# Tuning a minibinder against FlgN

The starting design is a 64-residue, three-helix minibinder that lies against the helices of FlgN, a bacterial flagellar protein.

Target sequence: MIENKLKLANSYLLKLIELTQEGIDDIKKARKDRLDKQNKEKNELIANFLQAKSELDEALLALANSKPDVSLQELLSDEINDLLKQLRFNLNTLNAKNKEFAKYIISVKEFYDNLLETMLQDNIQMNGYESKFKSEPTIKFKV

Starting binder: MTEKEIRKLVEKAAKKVEKKRGEPVTDEIFEVAVRYFVSFHDAGYTPEESEAFLKRLSGNAYLQ

Folding the sequences together gives this model.
């Protein structure tokens, strides 16, 4: 039933939005221990959403084909049309959350790369970092 | 290495990042970077472990 498929798809999107927001909050606190698990759970939700979306699209196509002279929008109840609007809104929200998540991680990576460059240029020592730079092997033997 | 010393290094890196981007880095992003570098240091991460963590997260940032 189209209504139930829409509700299911929206429920997956809301969970994805929540998980992505939790990831953003964890990054702001510089947490490291949950991001891999959260990404695995997010991937499972994406797969579930894509399946629900595929089934929804099939049902919508079948409805449109049953009455080809009537627009699909006119065939759908006000509740279904509202759920479709909600789906578009949730997809846009998720996309914005994904971009925010990426911005933090990409920025931290850029800072890290410049930090290492600065330490090398200024000959600045950090514990593990100094050991890595001084003891890195310069040669790998070929077989 | 102290948090104060790490913060000074991140300040130098921030100037380079701002120069490359052509725009200021927000205080929030700067503080997130400082917190991560302190966290890597306190956890005893090698540079390789820190880079691997950030690379994995950067690769996953475009999931959708």
């Amino acid at each position: 039933m189209i209504e139930n498929k829409l509700k299911l798809a929206n429920s997956y999107l809301l969970k994805l939005i929540e998980l992505t927001q939790e990831g953003i909050d964890d990054i702001k606190k510089a947490r490291k221990d949950r991001l891999d698990k959260q990404n695995k759970e997010k991937n499972e939700l994406i797969a579930n959403f894509l399946q629900a979306k595929s089934e929804l699209d099939e049902a919508l196509l079948a409805l449109a084909n049953s009455k080809p002279d009537v627009s699909l929008q006119e065939l759908l109840s006000d509740e279904i049309n509202d759920l479709l609007k909600q789906l578009r809104f949730n997809l846009n929200t998720l996309n914005a959350k994904n971009k925010e998540f990426a911005k933090y991680i990409i920025s931290v990576k850029e800072f890290y790369d410049n930090l290492l460059e600065t330490m090398l240029q200024d000959n600045i020592q950090m514990n593990g970092y100094e050991s890595k730079f001084k003891s890195e092997p310069t040669i790998k033997f070929k077989v | 290495m102290t948090e104060k010393e790490i913060r000074k290094l991140v300040e130098k890196a921030a100037k380079k990042v701002e120069k490359k981007r052509g725009e200021p880095v927000t205080d929030e992003i700067f503080e997130v970077a400082v917190r991560y570098f302190v966290s890597f240091h306190d956890a005893g991460y090698t540079p390789e472990e820190s880079e691997a963590f950030l690379k994995r997260l950067s690769g996953n940032a475009y999931l959708q």

The binder's first helix follows the target from about S107 to D122. Its second bridges two stretches of the target, one around K32 and one around F111. Its third rests on target L35, I105 and Y112, and its tail reaches target N98.

All structures and binding changes here are computed from predicted interfaces, not measured. Each mutant is compared with the template, meaning the best design so far.

## 1. T46→L

With T46→L, binding is expected to stay level with the template. This binder position, in the loop before helix 3, only grazes target Y129 as either threonine or leucine, so a greasier side chain probably has little to bury. T46 stays.

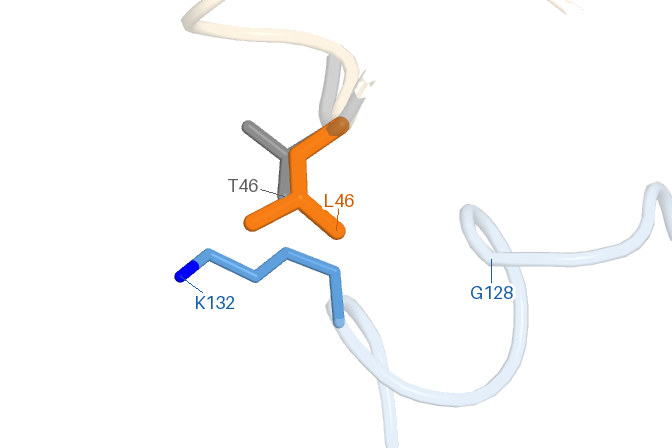
T46→L, with the old side chain in gray, the new one in orange, and target G128 and K132 in blue. The close-ups each come from a single predicted structure, whose polar contacts are dashed; the text counts only contacts that most of the models share.

## 2. Y36→P

Y36→P makes predicted binding much weaker. From helix 2, the tyrosine nestles against target I27, A30, K32 and V108 and hydrogen-bonds to the backbone of target R31. The mutant has no reliable placement. Proline removes the ring and likely distorts the helix too, so it is discarded.

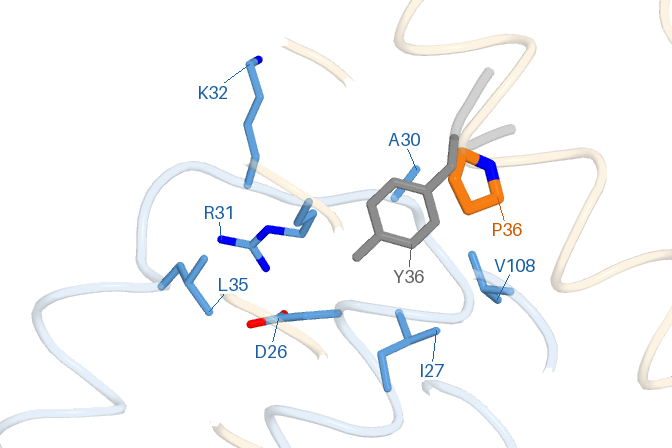
Y36→P among target I27, A30, R31, K32 and V108.

## 3. A13→L

Under A13→L, the modelled interaction is favored. Alanine on helix 1 touches target N114 and L115; leucine keeps both and also reaches target F111. Covering more of that aromatic ring plausibly explains the gain, though nearby salt bridges also rearrange. This mutant becomes the template.

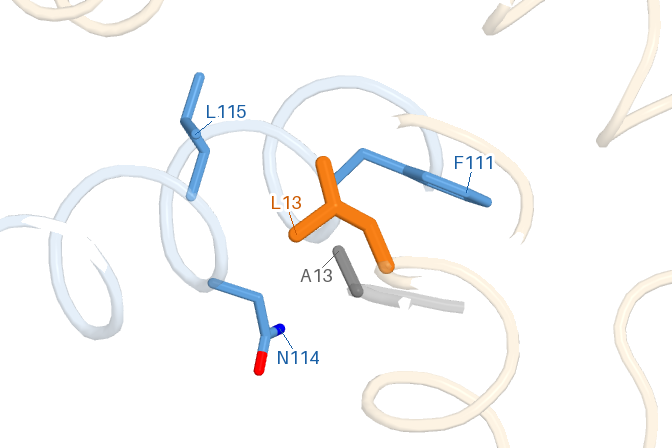
A13→L beside target F111, N114 and L115.

## 4. K20→Y

After K20→Y, the binder is predicted to bind about as before. The helix 1 lysine hydrogen-bonds to target N114 and pairs with target E117, while tyrosine merely brushes target E110. Those polar contacts may be worth little because water competes for them. K20 is kept.

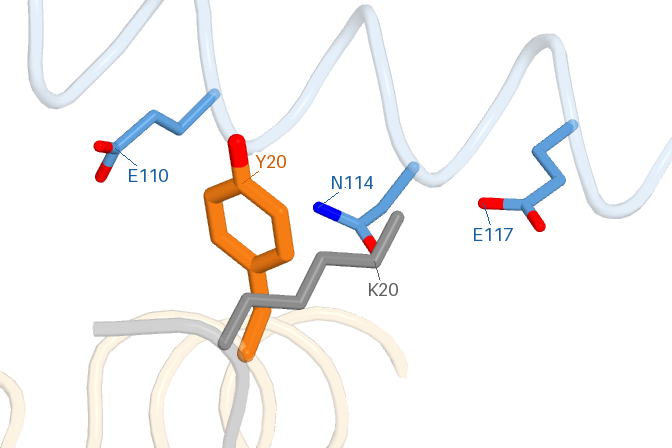
K20→Y with target E110, N114 and E117.

## 5. V32→A, F37→V, S50→D

Once V32→A, F37→V and S50→D are combined, binding is expected to fall sharply. In the template, V32 meets target K28 and Y104, F37 covers target F111, Y112 and L115, and S50 touches target Y112.

The mutant finds no convincing binding position. Shrinking two hydrophobic side chains and adding a charge beside an aromatic ring could each hurt, but their effects cannot be separated here. None is kept.

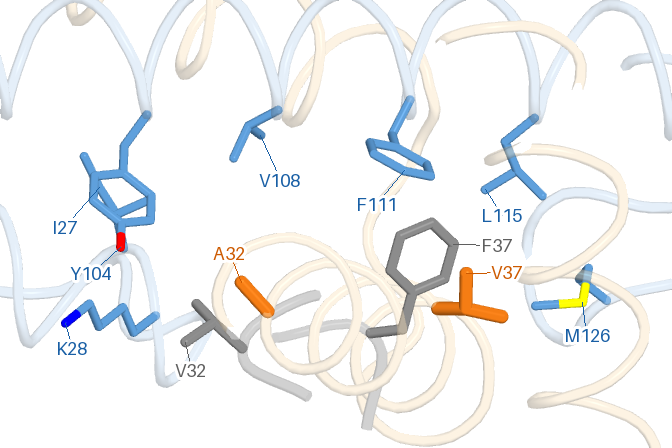
V32→A and F37→V with target K28, Y104, F111 and L115.

## 6. L63→Y

L63→Y makes little difference to computed binding. The tail leucine leans on target I46 and L94, whereas tyrosine finds no lasting partner, which suggests that this end of the binder contributes little. The template is unchanged.

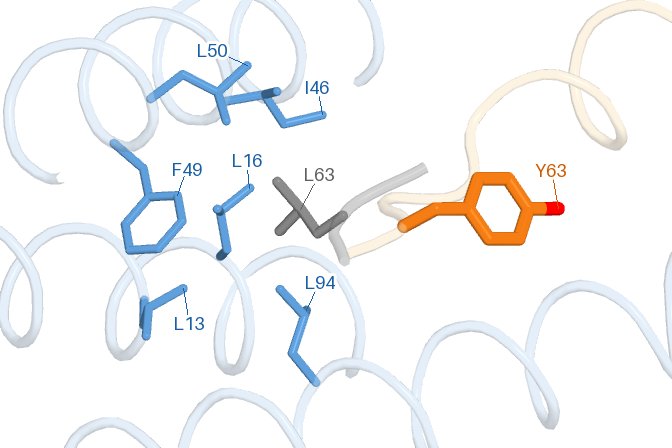
L63→Y near target I46, F49 and L94.

## 7. F37→I

Under F37→I, the predicted interaction is disfavored. The helix 2 phenylalanine spans target F111, Y112 and L115, but isoleucine reaches only Y112 of that group. A shorter, branched side chain seems unable to cover this broad hydrophobic patch, and F37 stays.

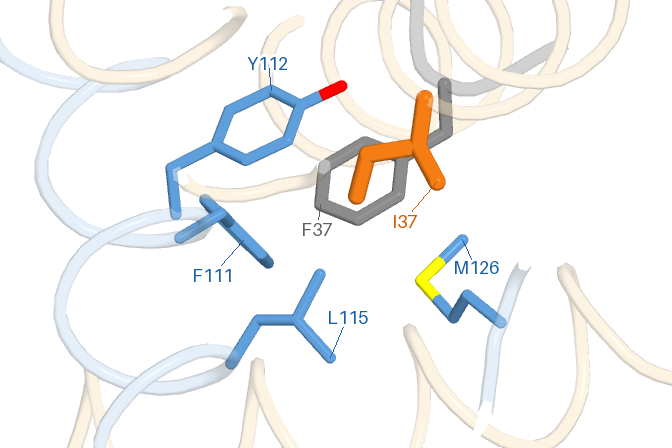
F37→I facing target F111, Y112 and L115.

## 8. K16→L

After K16→L, modelled binding is much the same. Helix 1 gives up a hydrogen bond to target T118, and leucine only skims that residue and target N114. This polar contact also looks dispensable, but nothing is gained, so K16 remains.

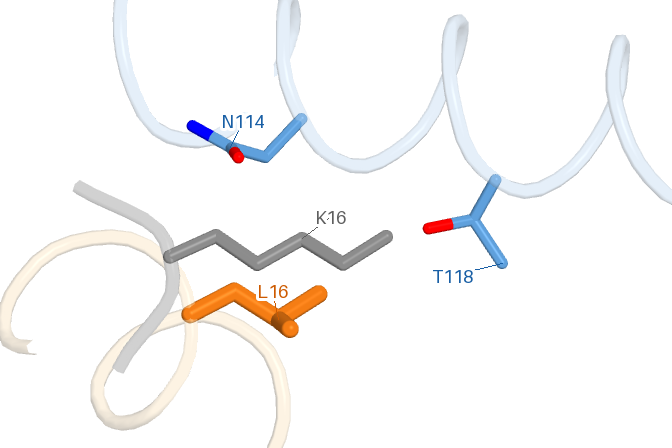
K16→L next to target N114 and T118.

## 9. P47→Y, F53→W, L54→D

With P47→Y, F53→W and L54→D, binding is expected to drop far below the template's. Along helix 3, P47 contacts target L115 and M119, F53 contacts target K32, and L54 sits among target V108, K109 and Y112.

The mutant cannot be placed with confidence. Added bulk and a charge in a largely nonpolar site are both plausible causes. All three mutations are dropped.

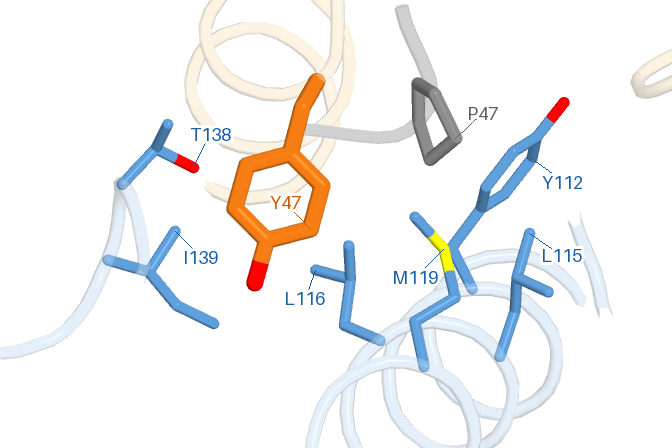
P47→Y, laid onto the earlier design's pose, with target Y112, L115, L116 and M119.

## 10. F37→L

F37→L makes predicted binding far weaker. Like isoleucine, leucine keeps target Y112 but loses target F111 and L115. Binder P47 and E48 also slip off the neighboring target surface. Hydrophobicity alone appears insufficient here: the ring's breadth probably matters, and F37 is retained.

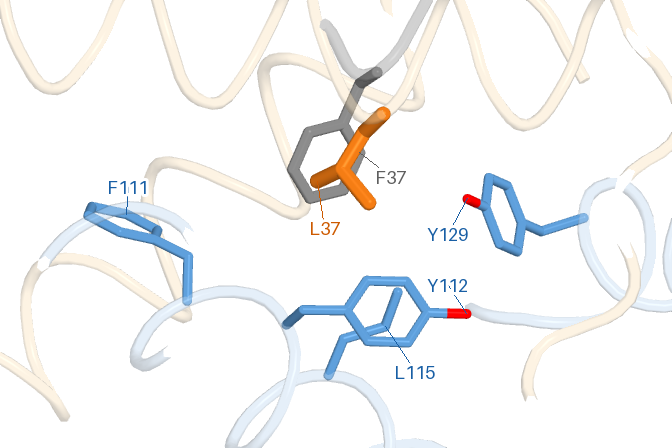
F37→L with target F111, Y112, L115 and Y129.

## 11. S39→K, L54→D, K55→R

Under S39→K, L54→D and K55→R, the computed interaction is strongly disfavored, and the binder shifts position. Its new K39 hydrogen-bonds to the target backbone at K29 and A30, replacing serine's bond to target K32. Binder R55 loses the old lysine's contact with target K109.

Binder D54 forms a salt bridge with target K109, but leaves target V108 and sits near the like-charged target D113. That looks like a poor trade, although no mutant tests it alone. The template stands.

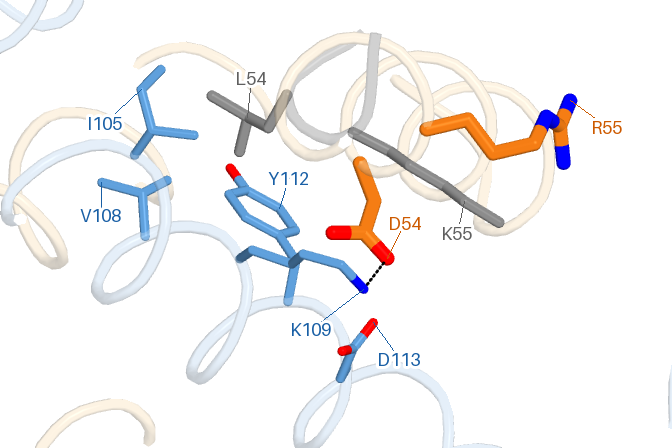
L54→D and K55→R with target V108, K109, Y112 and D113.

## 12. V25→I, V32→I, L57→Y

After V25→I, V32→I and L57→Y, the binder is predicted to bind more tightly. The isoleucines keep the valines' partners: target F111 for loop position 25, and target K28 and Y104 for position 32. On helix 3, tyrosine retains target L35 and I105 and adds hydrogen bonds to target D36, which loses its salt bridge with binder R56.

Fuller packing and the new bonds could both contribute. All three mutations enter the template.

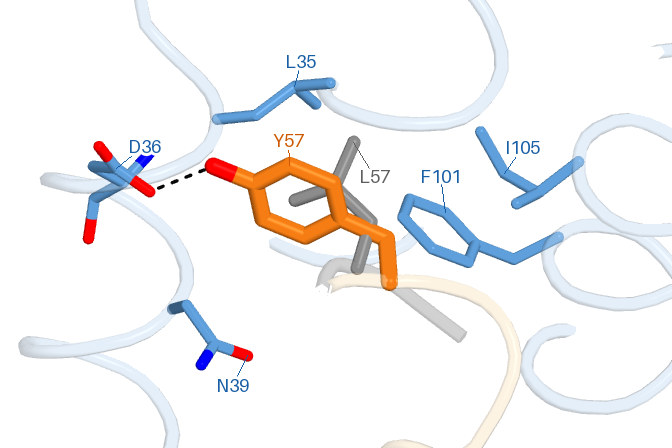
L57→Y among target L35, D36, N39, F101 and I105.

## 13. Y36→F

With Y36→F, binding is expected to increase. The ring still rests on target I27, A30 and V108, while the hydrogen bond to the backbone of target R31 disappears. Perhaps that bond does not repay the cost of stripping water from the hydroxyl. F36 joins the template.

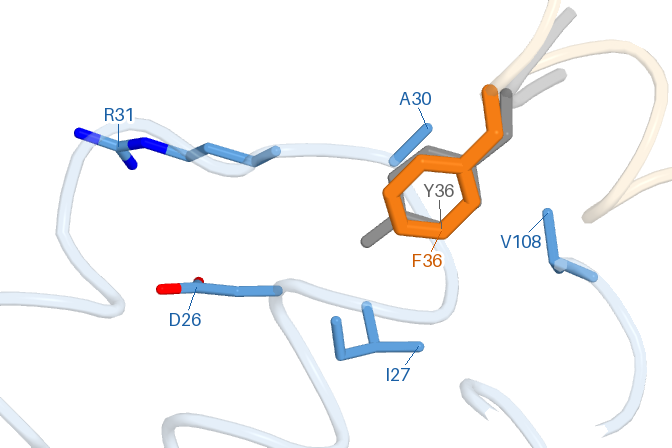
Y36→F with target I27, A30, R31 and V108.

## 14. F36→M

F36→M leaves predicted binding about the same. Methionine loses target I27 but holds target A30 and V108, suggesting that a flexible hydrophobic chain can stand in for the ring at this site. With no clear gain, F36 stays.

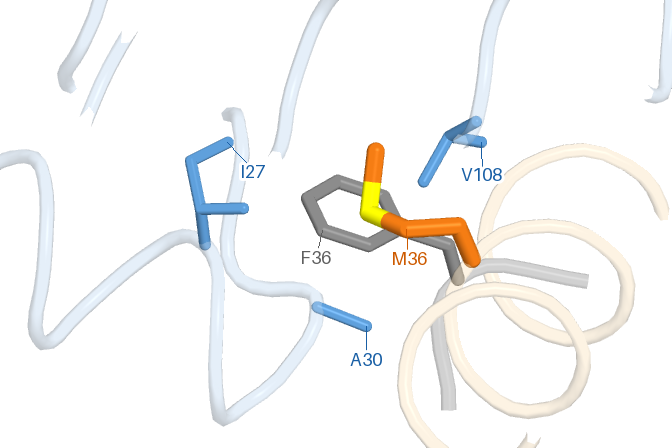
F36→M beside target I27, A30 and V108.

## 15. Y57→M

Under Y57→M, the modelled interaction is essentially unaffected. In the current template, tyrosine touches target L35, N39, F101 and I105 and bonds to the backbone of target D36. Methionine lies against target L35, D36 and I105 without that bond, apparently an adequate substitute. Y57 is kept.

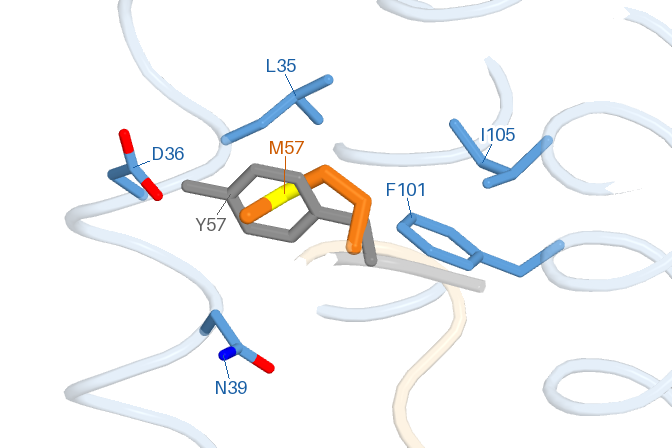
Y57→M with target L35, D36, F101 and I105.

## 16. Y57→N

After Y57→N, the binder is predicted to hold on about as well as before. Asparagine touches target L35 and hydrogen-bonds to target D36, but no longer reaches target N39, F101 or I105. A ring therefore seems optional here. The template does not change.

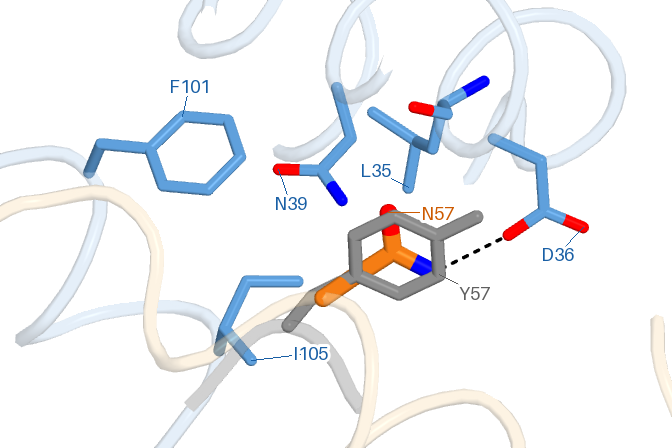
Y57→N with target L35, D36, N39 and I105.

## 17. F40→I

With F40→I, binding is expected to decrease greatly. Both side chains reach from helix 2 to target K32 and Y112, so the contacts do not explain the loss. The flat ring may simply fit between them better. F40 is retained.

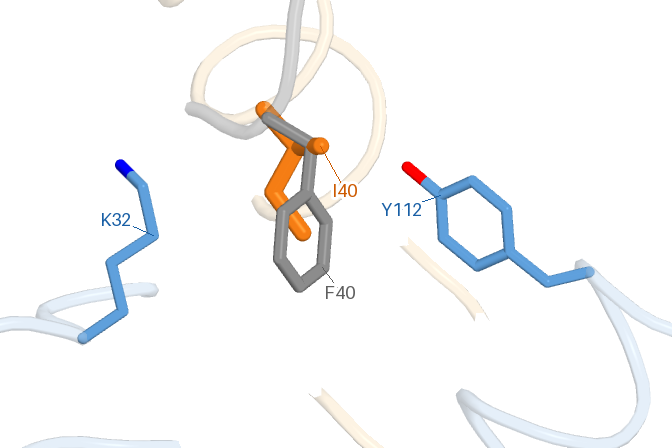
F40→I with target K32 and Y112.

## What FlgN wants from a binder

The best design is mutant 13, which carries A13→L, V25→I, V32→I, Y36→F and L57→Y. It is predicted to bind far better than the start, with a confidently modelled interface.

Final binder: MTEKEIRKLVEKLAKKVEKKRGEPITDEIFEIAVRFFVSFHDAGYTPEESEAFLKRYSGNAYLQ

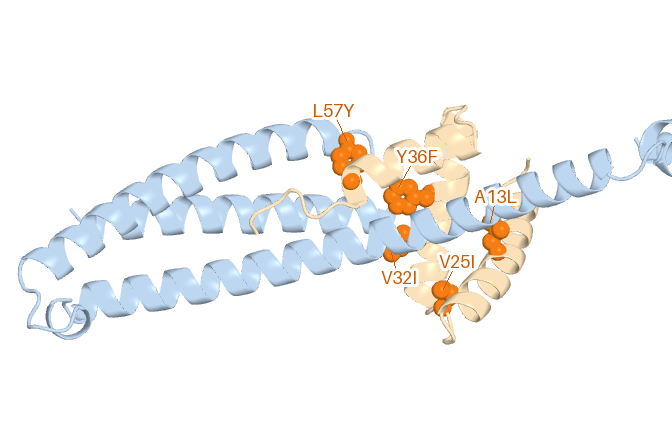
The final complex, with the target in pale blue, the binder in pale orange, and side chains that differ from the start as orange spheres.

The predictions favor broad hydrophobic coverage of target F111, Y112 and L115. On the binder, that means leucine over alanine at 13 and phenylalanine at 37 and 40, where every aliphatic replacement tried alone does worse. Binder position 36 suits a large nonpolar side chain, either phenylalanine or methionine, against target A30 and V108.

Isoleucines at binder positions 25 and 32 are favored together with tyrosine at 57, although 57 also accepts methionine or asparagine. Positions 16, 20, 46 and 63 each tolerate the one substitution tried.

The predictions argue against proline at 36 and against giving up the rings at 37 and 40. More tentatively, they favor keeping leucine at 54: both mutants with aspartate there fare far worse, but each carries other mutations too.